# Editing a minibinder against a Salinimicrobium lipocalin

The starting design is a 69-residue minibinder that lays its first helix across the strands of a lipocalin family protein from Salinimicrobium. All structures and binding outcomes here are predictions from modeled complexes, not measurements.

Target sequence: MRALKIMLFLTALVSFVSCSKEENDPELETEMLLGEWHLEEFNYSGTNVYSAGNETASVSYTGEAVEIDFETVFLKDGTYITVGTYTIILTSTAEGETAVEEFTYSDINTTGTYSIEDNKITTTHEQEYPGQEMIAEISEGVIKELTPNRLILTYEYSGTTEVWGMEVEVNTNVIQIFSR

Starting binder: MPKKLTLKEAIKKAMKKLKEEPYDFDYEKPYYPEGSPIIERFRTQRYDEESGKMKLYLIVDGKEYEIEQ

A model of the two together, with the target as the first chain:
Amino acid sequence: MRALKIMLFLTALVSFVSCSKEENDPELETEMLLGEWHLEEFNYSGTNVYSAGNETASVSYTGEAVEIDFETVFLKDGTYITVGTYTIILTSTAEGETAVEEFTYSDINTTGTYSIEDNKITTTHEQEYPGQEMIAEISEGVIKELTPNRLILTYEYSGTTEVWGMEVEVNTNVIQIFSR
Amino acid sequence: MPKKLTLKEAIKKAMKKLKEEPYDFDYEKPYYPEGSPIIERFRTQRYDEESGKMKLYLIVDGKEYEIEQ
Repeated sequence: MRALKIMLFLTALVSFVSCSKEENDPELETEMLLGEWHLEEFNYSGTNVYSAGNETASVSYTGEAVEIDFETVFLKDGTYITVGTYTIILTSTAEGETAVEEFTYSDINTTGTYSIEDNKITTTHEQEYPGQEMIAEISEGVIKELTPNRLILTYEYSGTTEVWGMEVEVNTNVIQIFSR
Repeated sequence: MPKKLTLKEAIKKAMKKLKEEPYDFDYEKPYYPEGSPIIERFRTQRYDEESGKMKLYLIVDGKEYEIEQ
């Protein structure tokens, strides 16, 4: 079986599940979102719980973006564009072991649509995978802060899936901080 | 005789490999950051009629370790 199916499942888990509790928010001026935003911080943390037979095992992780040169542009027509590069430092801990890995994502150029309802932002983008048609991915996030020069987005993912016949429960929290 | 590991033992072995040689997968890195990449070392390869499931293996350094189920 090709690794492609595993990557598709993992991407879908990150993109589709949102279990945010709605918070009391200030009124948002959605036109304030329009324009170019530079990514300053991008961090996530979570756990994957794997099950095989009667045994489970948990892996905890944190990701931190470094060497960030990345922008998101929100357009009046309800589209957005992301462009740039960042490196993720991923720290994982499981079974008394800790590992650190580095992944550089270069030449990112993604176009999609967005909509806002109250403090929630929903984004959709299409992702092309080798040997597959374009797949639409939907992300639901919360606008935690929006001022003329500061934007904070958070995403919460939780869900259960099966990868390689193994049940995987995923719980992940993401924060992105932008400036301009 | 293939070695058998519990799920916890398999994850520990995979973690030790990542600690020693970060990002040494035999295949392309993930498209986007997500979860733990440790799942990339697991495969199902052989159908087991008794359980009705494909047998699960950890693959490290080209070696297969069957996971107890």

Along the binder's helix, L7 and I11 rest against the target surface around Y50 and A57, M15 covers the target strand from S92 to A94, and K19 forms a salt bridge with target E97. A long binder loop follows, setting P33 against target Y44 and Y105. From the binder's strands, R43 reaches target W164 and L56 meets target M166. Each trial edits the incumbent, the best design so far, and is judged against it.

## The helix and the second strand

Trial 1 changes K to E at position 12, and once this edit is introduced, the design becomes a weaker binder in the prediction. The helix lysine lies against target E95 and E97. Glutamate still touches E95 but puts a negative charge beside E97, so repulsion is the likely cost. The lysine stays.

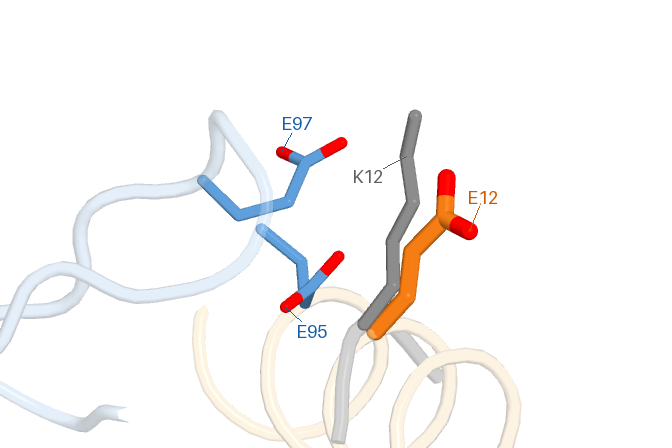
K to E at position 12 beside target E95 and E97, with the old side chain gray, the new one orange and target residues blue. Throughout, dashed lines are the polar contacts of just the one model drawn; the text follows the consensus of the predictions, so the two can differ.

When you put L to I at position 56 into the binder in trial 2, predicted affinity holds. This second-strand residue trades target M166 for neighboring G165, while binder Y31 picks up target Y44, Y86 and Y105. The differently branched hydrophobe seems tolerated, but brings no clear advantage and is not kept.

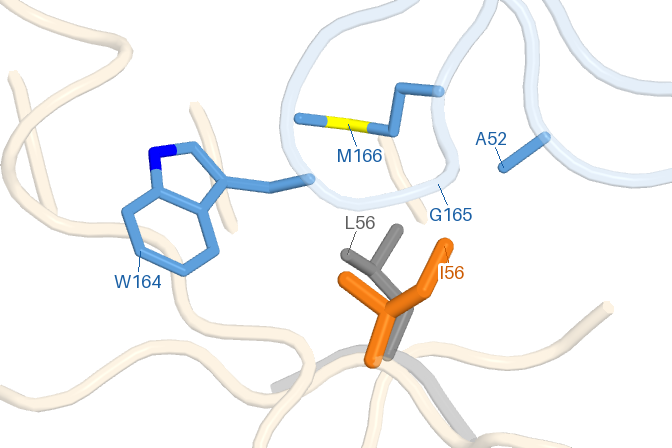
L to I at position 56, with target W164, G165 and M166.

## The long loop and the tail

Trial 3 pairs D to T at position 24 with F to Y at position 25, which appears to compromise modeled binding. Neither original loop residue has a steady partner. Afterward, T24 lies against target E102, and Y25 rests on target F103 with backbone hydrogen bonds to E102 and T104. These added contacts do not explain the loss, and the pair is dropped.

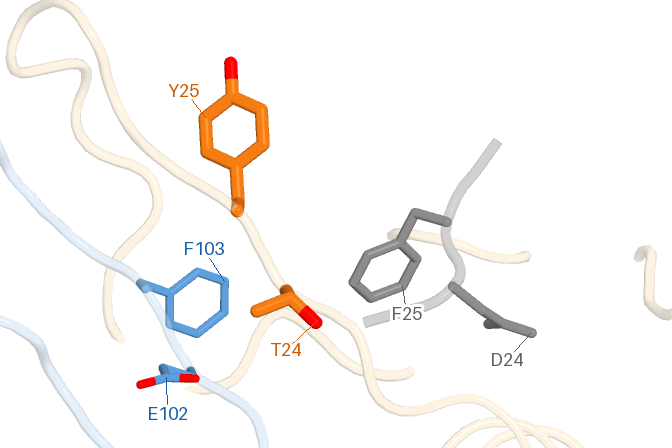
D to T at position 24 and F to Y at position 25 near target E102 and F103, with the old binder laid onto the new pose.

With S to L at position 36 introduced in trial 4, the binder is predicted to become weaker. The loop serine sits against target V59, whereas leucine only grazes target L90. The pose shifts, and binder P33 loses target Y44, although other loop contacts form. Perhaps this stretch has too little room for a bulky side chain. The incumbent stands.

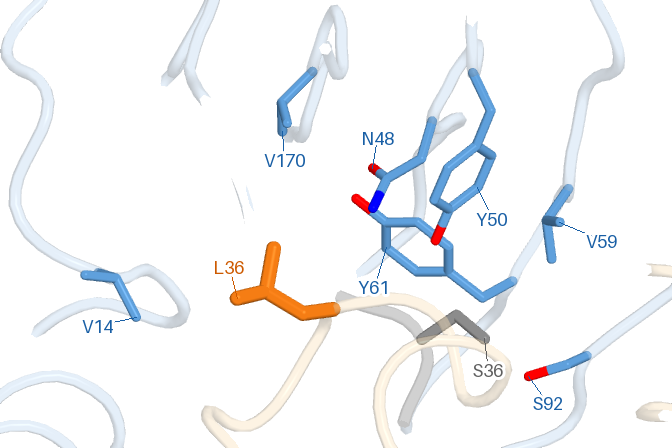
S to L at position 36, among target N48, Y50, V59 and Y61.

When trial 5 puts in E to V at position 40, computed affinity falls. The loop glutamate brushes target I6, and valine brushes target Y50 in a shifted pose. Such faint contacts explain little, though a beta-branched residue might alter the loop's preferred shape. The edit is discarded.

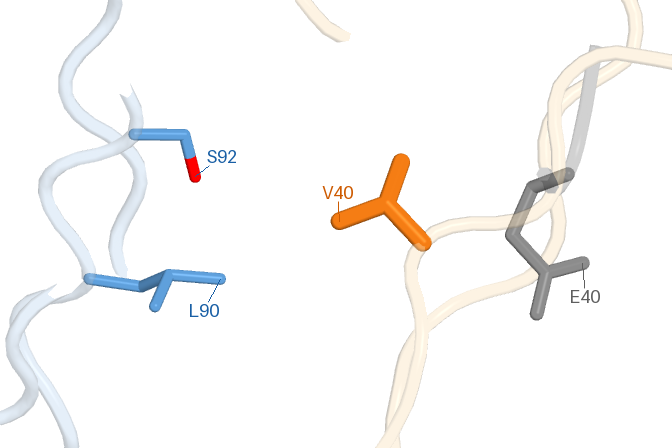
E to V at position 40 with target L90 and S92, the old binder superimposed on the new pose.

In trial 6, I to Q at position 67 appears to compromise predicted binding severely. This tail isoleucine hardly reaches target A52, yet with glutamine the binder can no longer be placed reliably. One possibility is that the hydrophobic residue supports the binder's own fold, since its target contact seems too slight to account for the effect. Isoleucine remains.

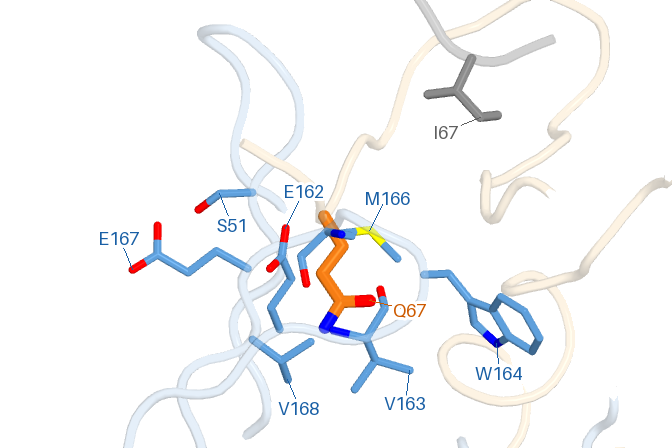
I to Q at position 67 with target S51, W164 and M166, the variant laid onto the earlier pose.

## Around target W164 and the acidic patch

Trial 7 combines F to Y at position 25 with R to F at position 43, and once both are in, the design becomes a tighter binder in the model. On the first strand, R43 leans on target W164. F43 keeps that contact, adds a backbone hydrogen bond to it and reaches target M166. In the loop, Y25 just skims target T104, where phenylalanine has no steady partner. Binder K12 also gains a salt bridge to target E97 and a hydrogen bond to the backbone of target E95.

An aromatic ring plausibly suits a tryptophan and methionine surface better than charged arginine does, but neither edit is tested alone, so the credit belongs to the pair. Both enter the new incumbent.

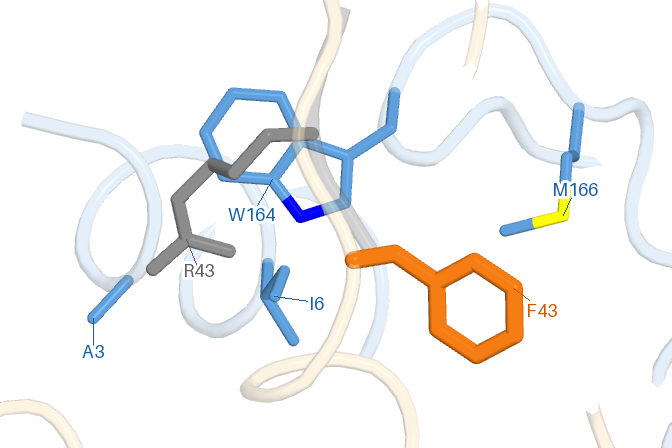
R to F at position 43, beside target W164 and M166.

When you put in K to Y at position 12 and G to Y at position 35 for trial 8, expected affinity is little changed. Y12 lies against target E95 and E97 without lysine's salt bridge or hydrogen bond. Loop position 35 goes from a glancing touch on target Y61 to contact with target M7, L10 and Y44, and the pose moves. Gains may offset losses, and neither edit is retained.

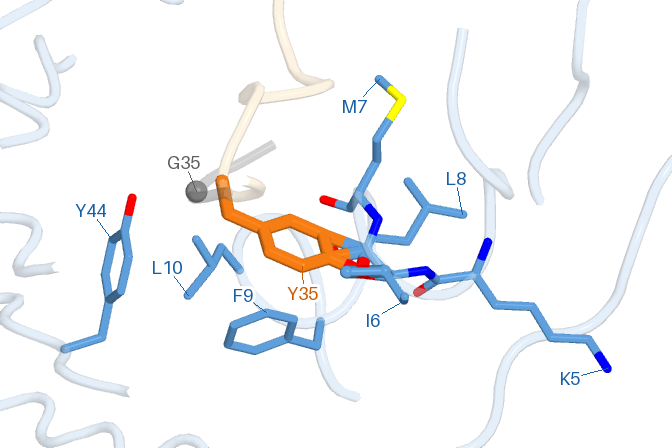
G to Y at position 35, with target M7, L10 and Y44.

Trial 9, K to H at position 12, appears neutral for predicted binding. Histidine preserves the hydrogen bond to the backbone of target E95 and touches target E97 without a salt bridge. That bridge therefore seems dispensable, and avoiding a negative charge may matter more here than supplying a positive one. The incumbent keeps lysine.

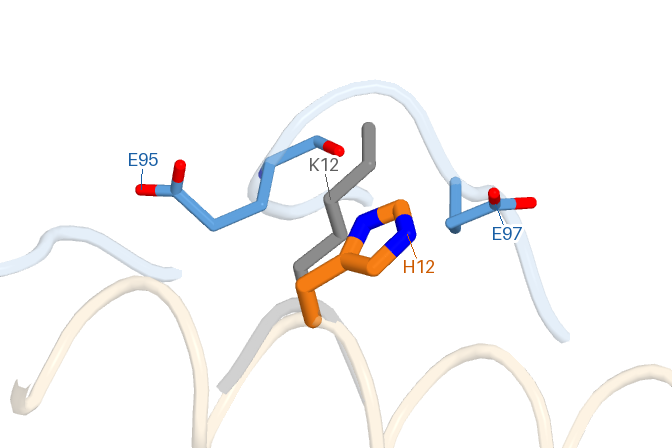
K to H at position 12, next to target E95 and E97.

## The long loop and the first strand

Once Y to N at position 23 is introduced in trial 10, the modeled binder is neither tighter nor weaker. The loop tyrosine only skirts target E101 and E102, while asparagine hydrogen-bonds to E101 and meets target F103. Polar groups give up water to make such bonds, which may leave little net gain. The edit is not carried forward.

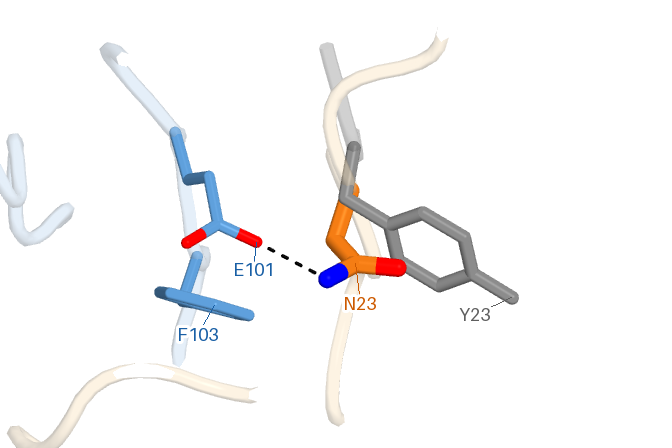
Y to N at position 23, with target E101 and F103.

When trial 11 puts in T to Q at position 44, predicted affinity holds. Either side chain on this first-strand site makes only marginal contact with target W164, which suggests a peripheral position. New contacts from the binder's loop bring no clear benefit, and threonine stays.

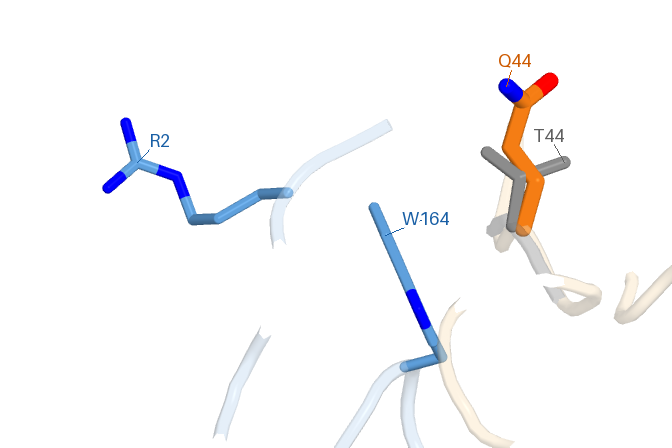
T to Q at position 44, near target R2 and W164.

In trial 12, S to G at position 36 appears to boost computed binding. The incumbent's serine has no steady partner, and glycine only brushes target N48, Y61 and L90. The pose shifts, however: binder K29 now lies on target F103 and hydrogen-bonds to the backbone of target T104, while binder K19 reaches target A99.

Glycine takes little room and allows backbone angles that other residues resist, so it may let the loop settle more favorably. That would also fit the loss with leucine here. The edit joins the incumbent.

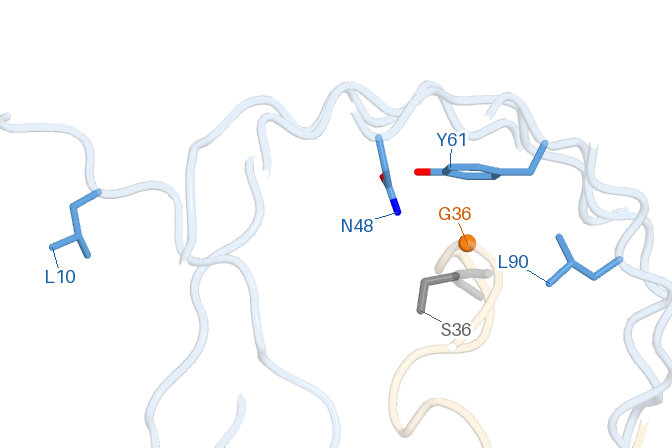
S to G at position 36, with target N48, Y61 and L90.

## The helix and its flanking loops

Trial 13 introduces T to L at position 6 and Y to S at position 31, leaving the binder about as tight as before in the prediction. Just ahead of the helix, leucine keeps only a trace of threonine's contact with target E55, and binder L7 loses its backbone hydrogen bond to that residue. S31 replaces tyrosine's packing against target Y129 with a hydrogen bond. The exchanges may balance, and both edits are set aside.

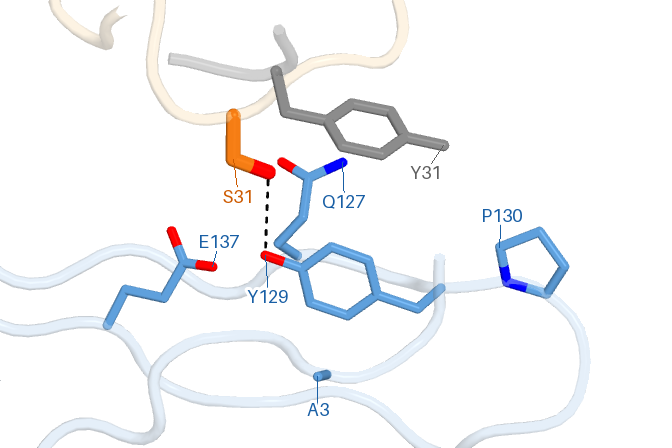
Y to S at position 31, near target Q127, Y129 and P130.

When you put L to N at position 7 and M to L at position 15 into the helix in trial 14, predicted affinity falls. L7 spreads over target Y50 to A52 and E55 to A57. Asparagine hydrogen-bonds to the target backbone at Y50 and E55 but covers less of this patch. L15 keeps methionine's partners and adds target A99, while binder K12 loses its polar bonds. Lost hydrophobic coverage at position 7 is a reasonable suspect, though the edits cannot be separated. Neither is kept.

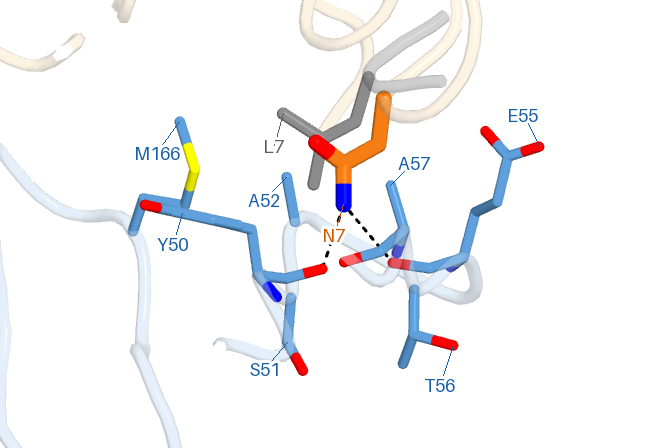
L to N at position 7, against target Y50, A52, E55 and A57.

Trial 15 joins K to F at position 12 with E to Q at position 40, and the pair appears to compromise modeled binding. F12 touches target E95 and E97 but lacks lysine's polar bonds. Q40 retains glutamate's contacts with target V163 and W164 and adds a hydrogen bond to target Y50. As the pose moves, binder K29 leaves target F103 to Y105, binder Y25 engages that strand, and binder D24 nears the like charge of target E102. The rearrangement may be the cost, and either edit could drive it. The incumbent is unchanged.

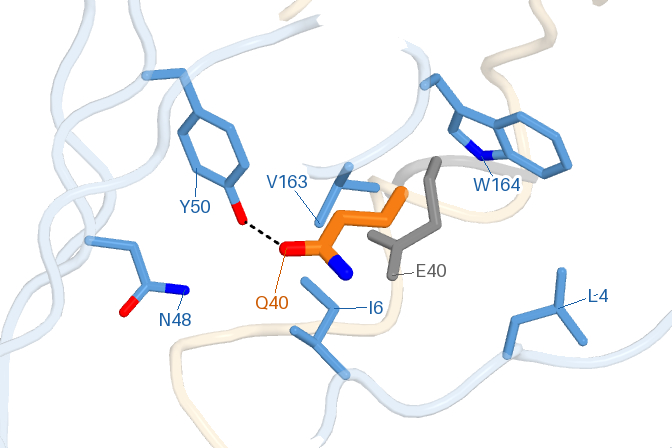
E to Q at position 40, with target Y50, V163 and W164.

Once Y to A at position 32 and E to I at position 34 enter the loop in trial 16, the binder is predicted to be neither tighter nor weaker. Alanine gives up tyrosine's hydrogen bonds to target H125 and E137 and makes a backbone hydrogen bond to target Y105. Isoleucine keeps glutamate's contacts with target Y44 and V174 and adds target F42. Extra nonpolar packing may compensate for the missing ring, but the pair is not adopted.

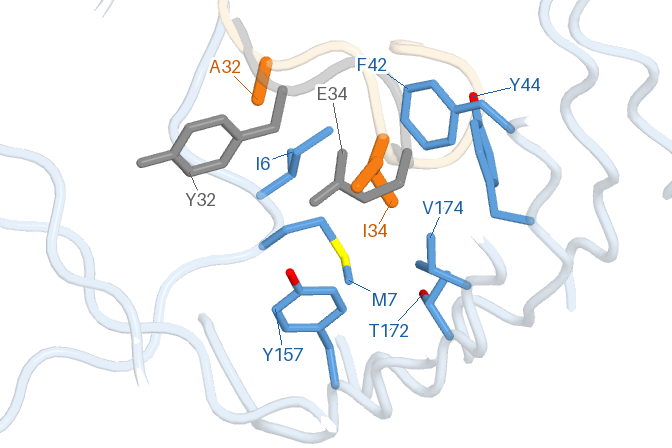
Y to A at position 32 and E to I at position 34, with target F42, Y44 and V174.

When you put in K to E at position 3 for trial 17, expected affinity holds. Neither residue in this N-terminal loop has a steady target contact, which probably explains why a charge reversal that is costly at position 12 passes unnoticed here. Lysine stays.

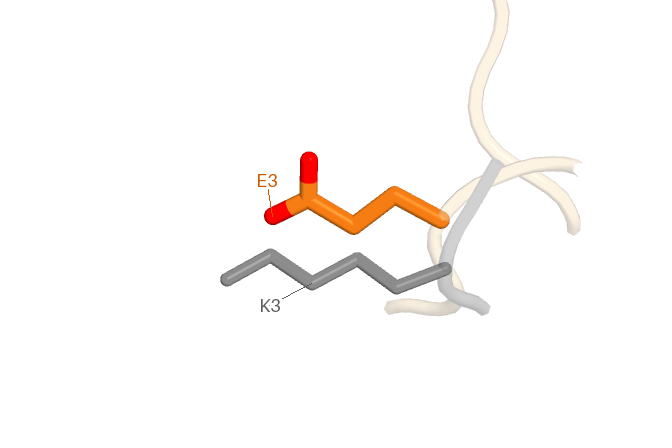
K to E at position 3, with no target residue close enough to be drawn.

## The whole interface

The best design overall comes from trial 12 and carries F to Y at position 25, S to G at position 36 and R to F at position 43. Its predicted binding is far better than that of the start, and its interface is modeled with confidence.

Final binder: MPKKLTLKEAIKKAMKKLKEEPYDYDYEKPYYPEGGPIIERFFTQRYDEESGKMKLYLIVDGKEYEIEQ

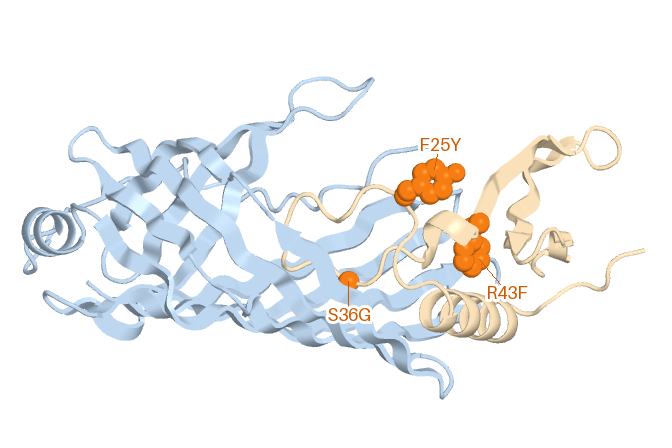
The final complex, with the target pale blue, the binder pale orange and side chains that differ from the start as orange spheres.

The predictions favor a binder helix with hydrophobic L7, I11 and M15 against the target strands and lysines facing target E95 and E97, although histidine also serves at position 12. In the long loop they favor glycine at 36, in a pose where binder K29 and P30 follow target F103 to Y105 and binder P33 nestles among target aromatics. At target W164 and M166 they favor nonpolar partners: leucine or isoleucine at binder position 56, and phenylalanine at 43, whose benefit is seen only together with tyrosine at 25.

They argue against giving the binder an acid at 12, a bulky leucine at 36, valine at 40 and especially glutamine in place of I67, despite its slight contact. More tentatively, they disfavor a polar residue at 7. Extra hydrogen bonds alone are a poor guide, and the modeled target seems to prefer nonpolar coverage, compatible charge and a loop free to settle against its strands.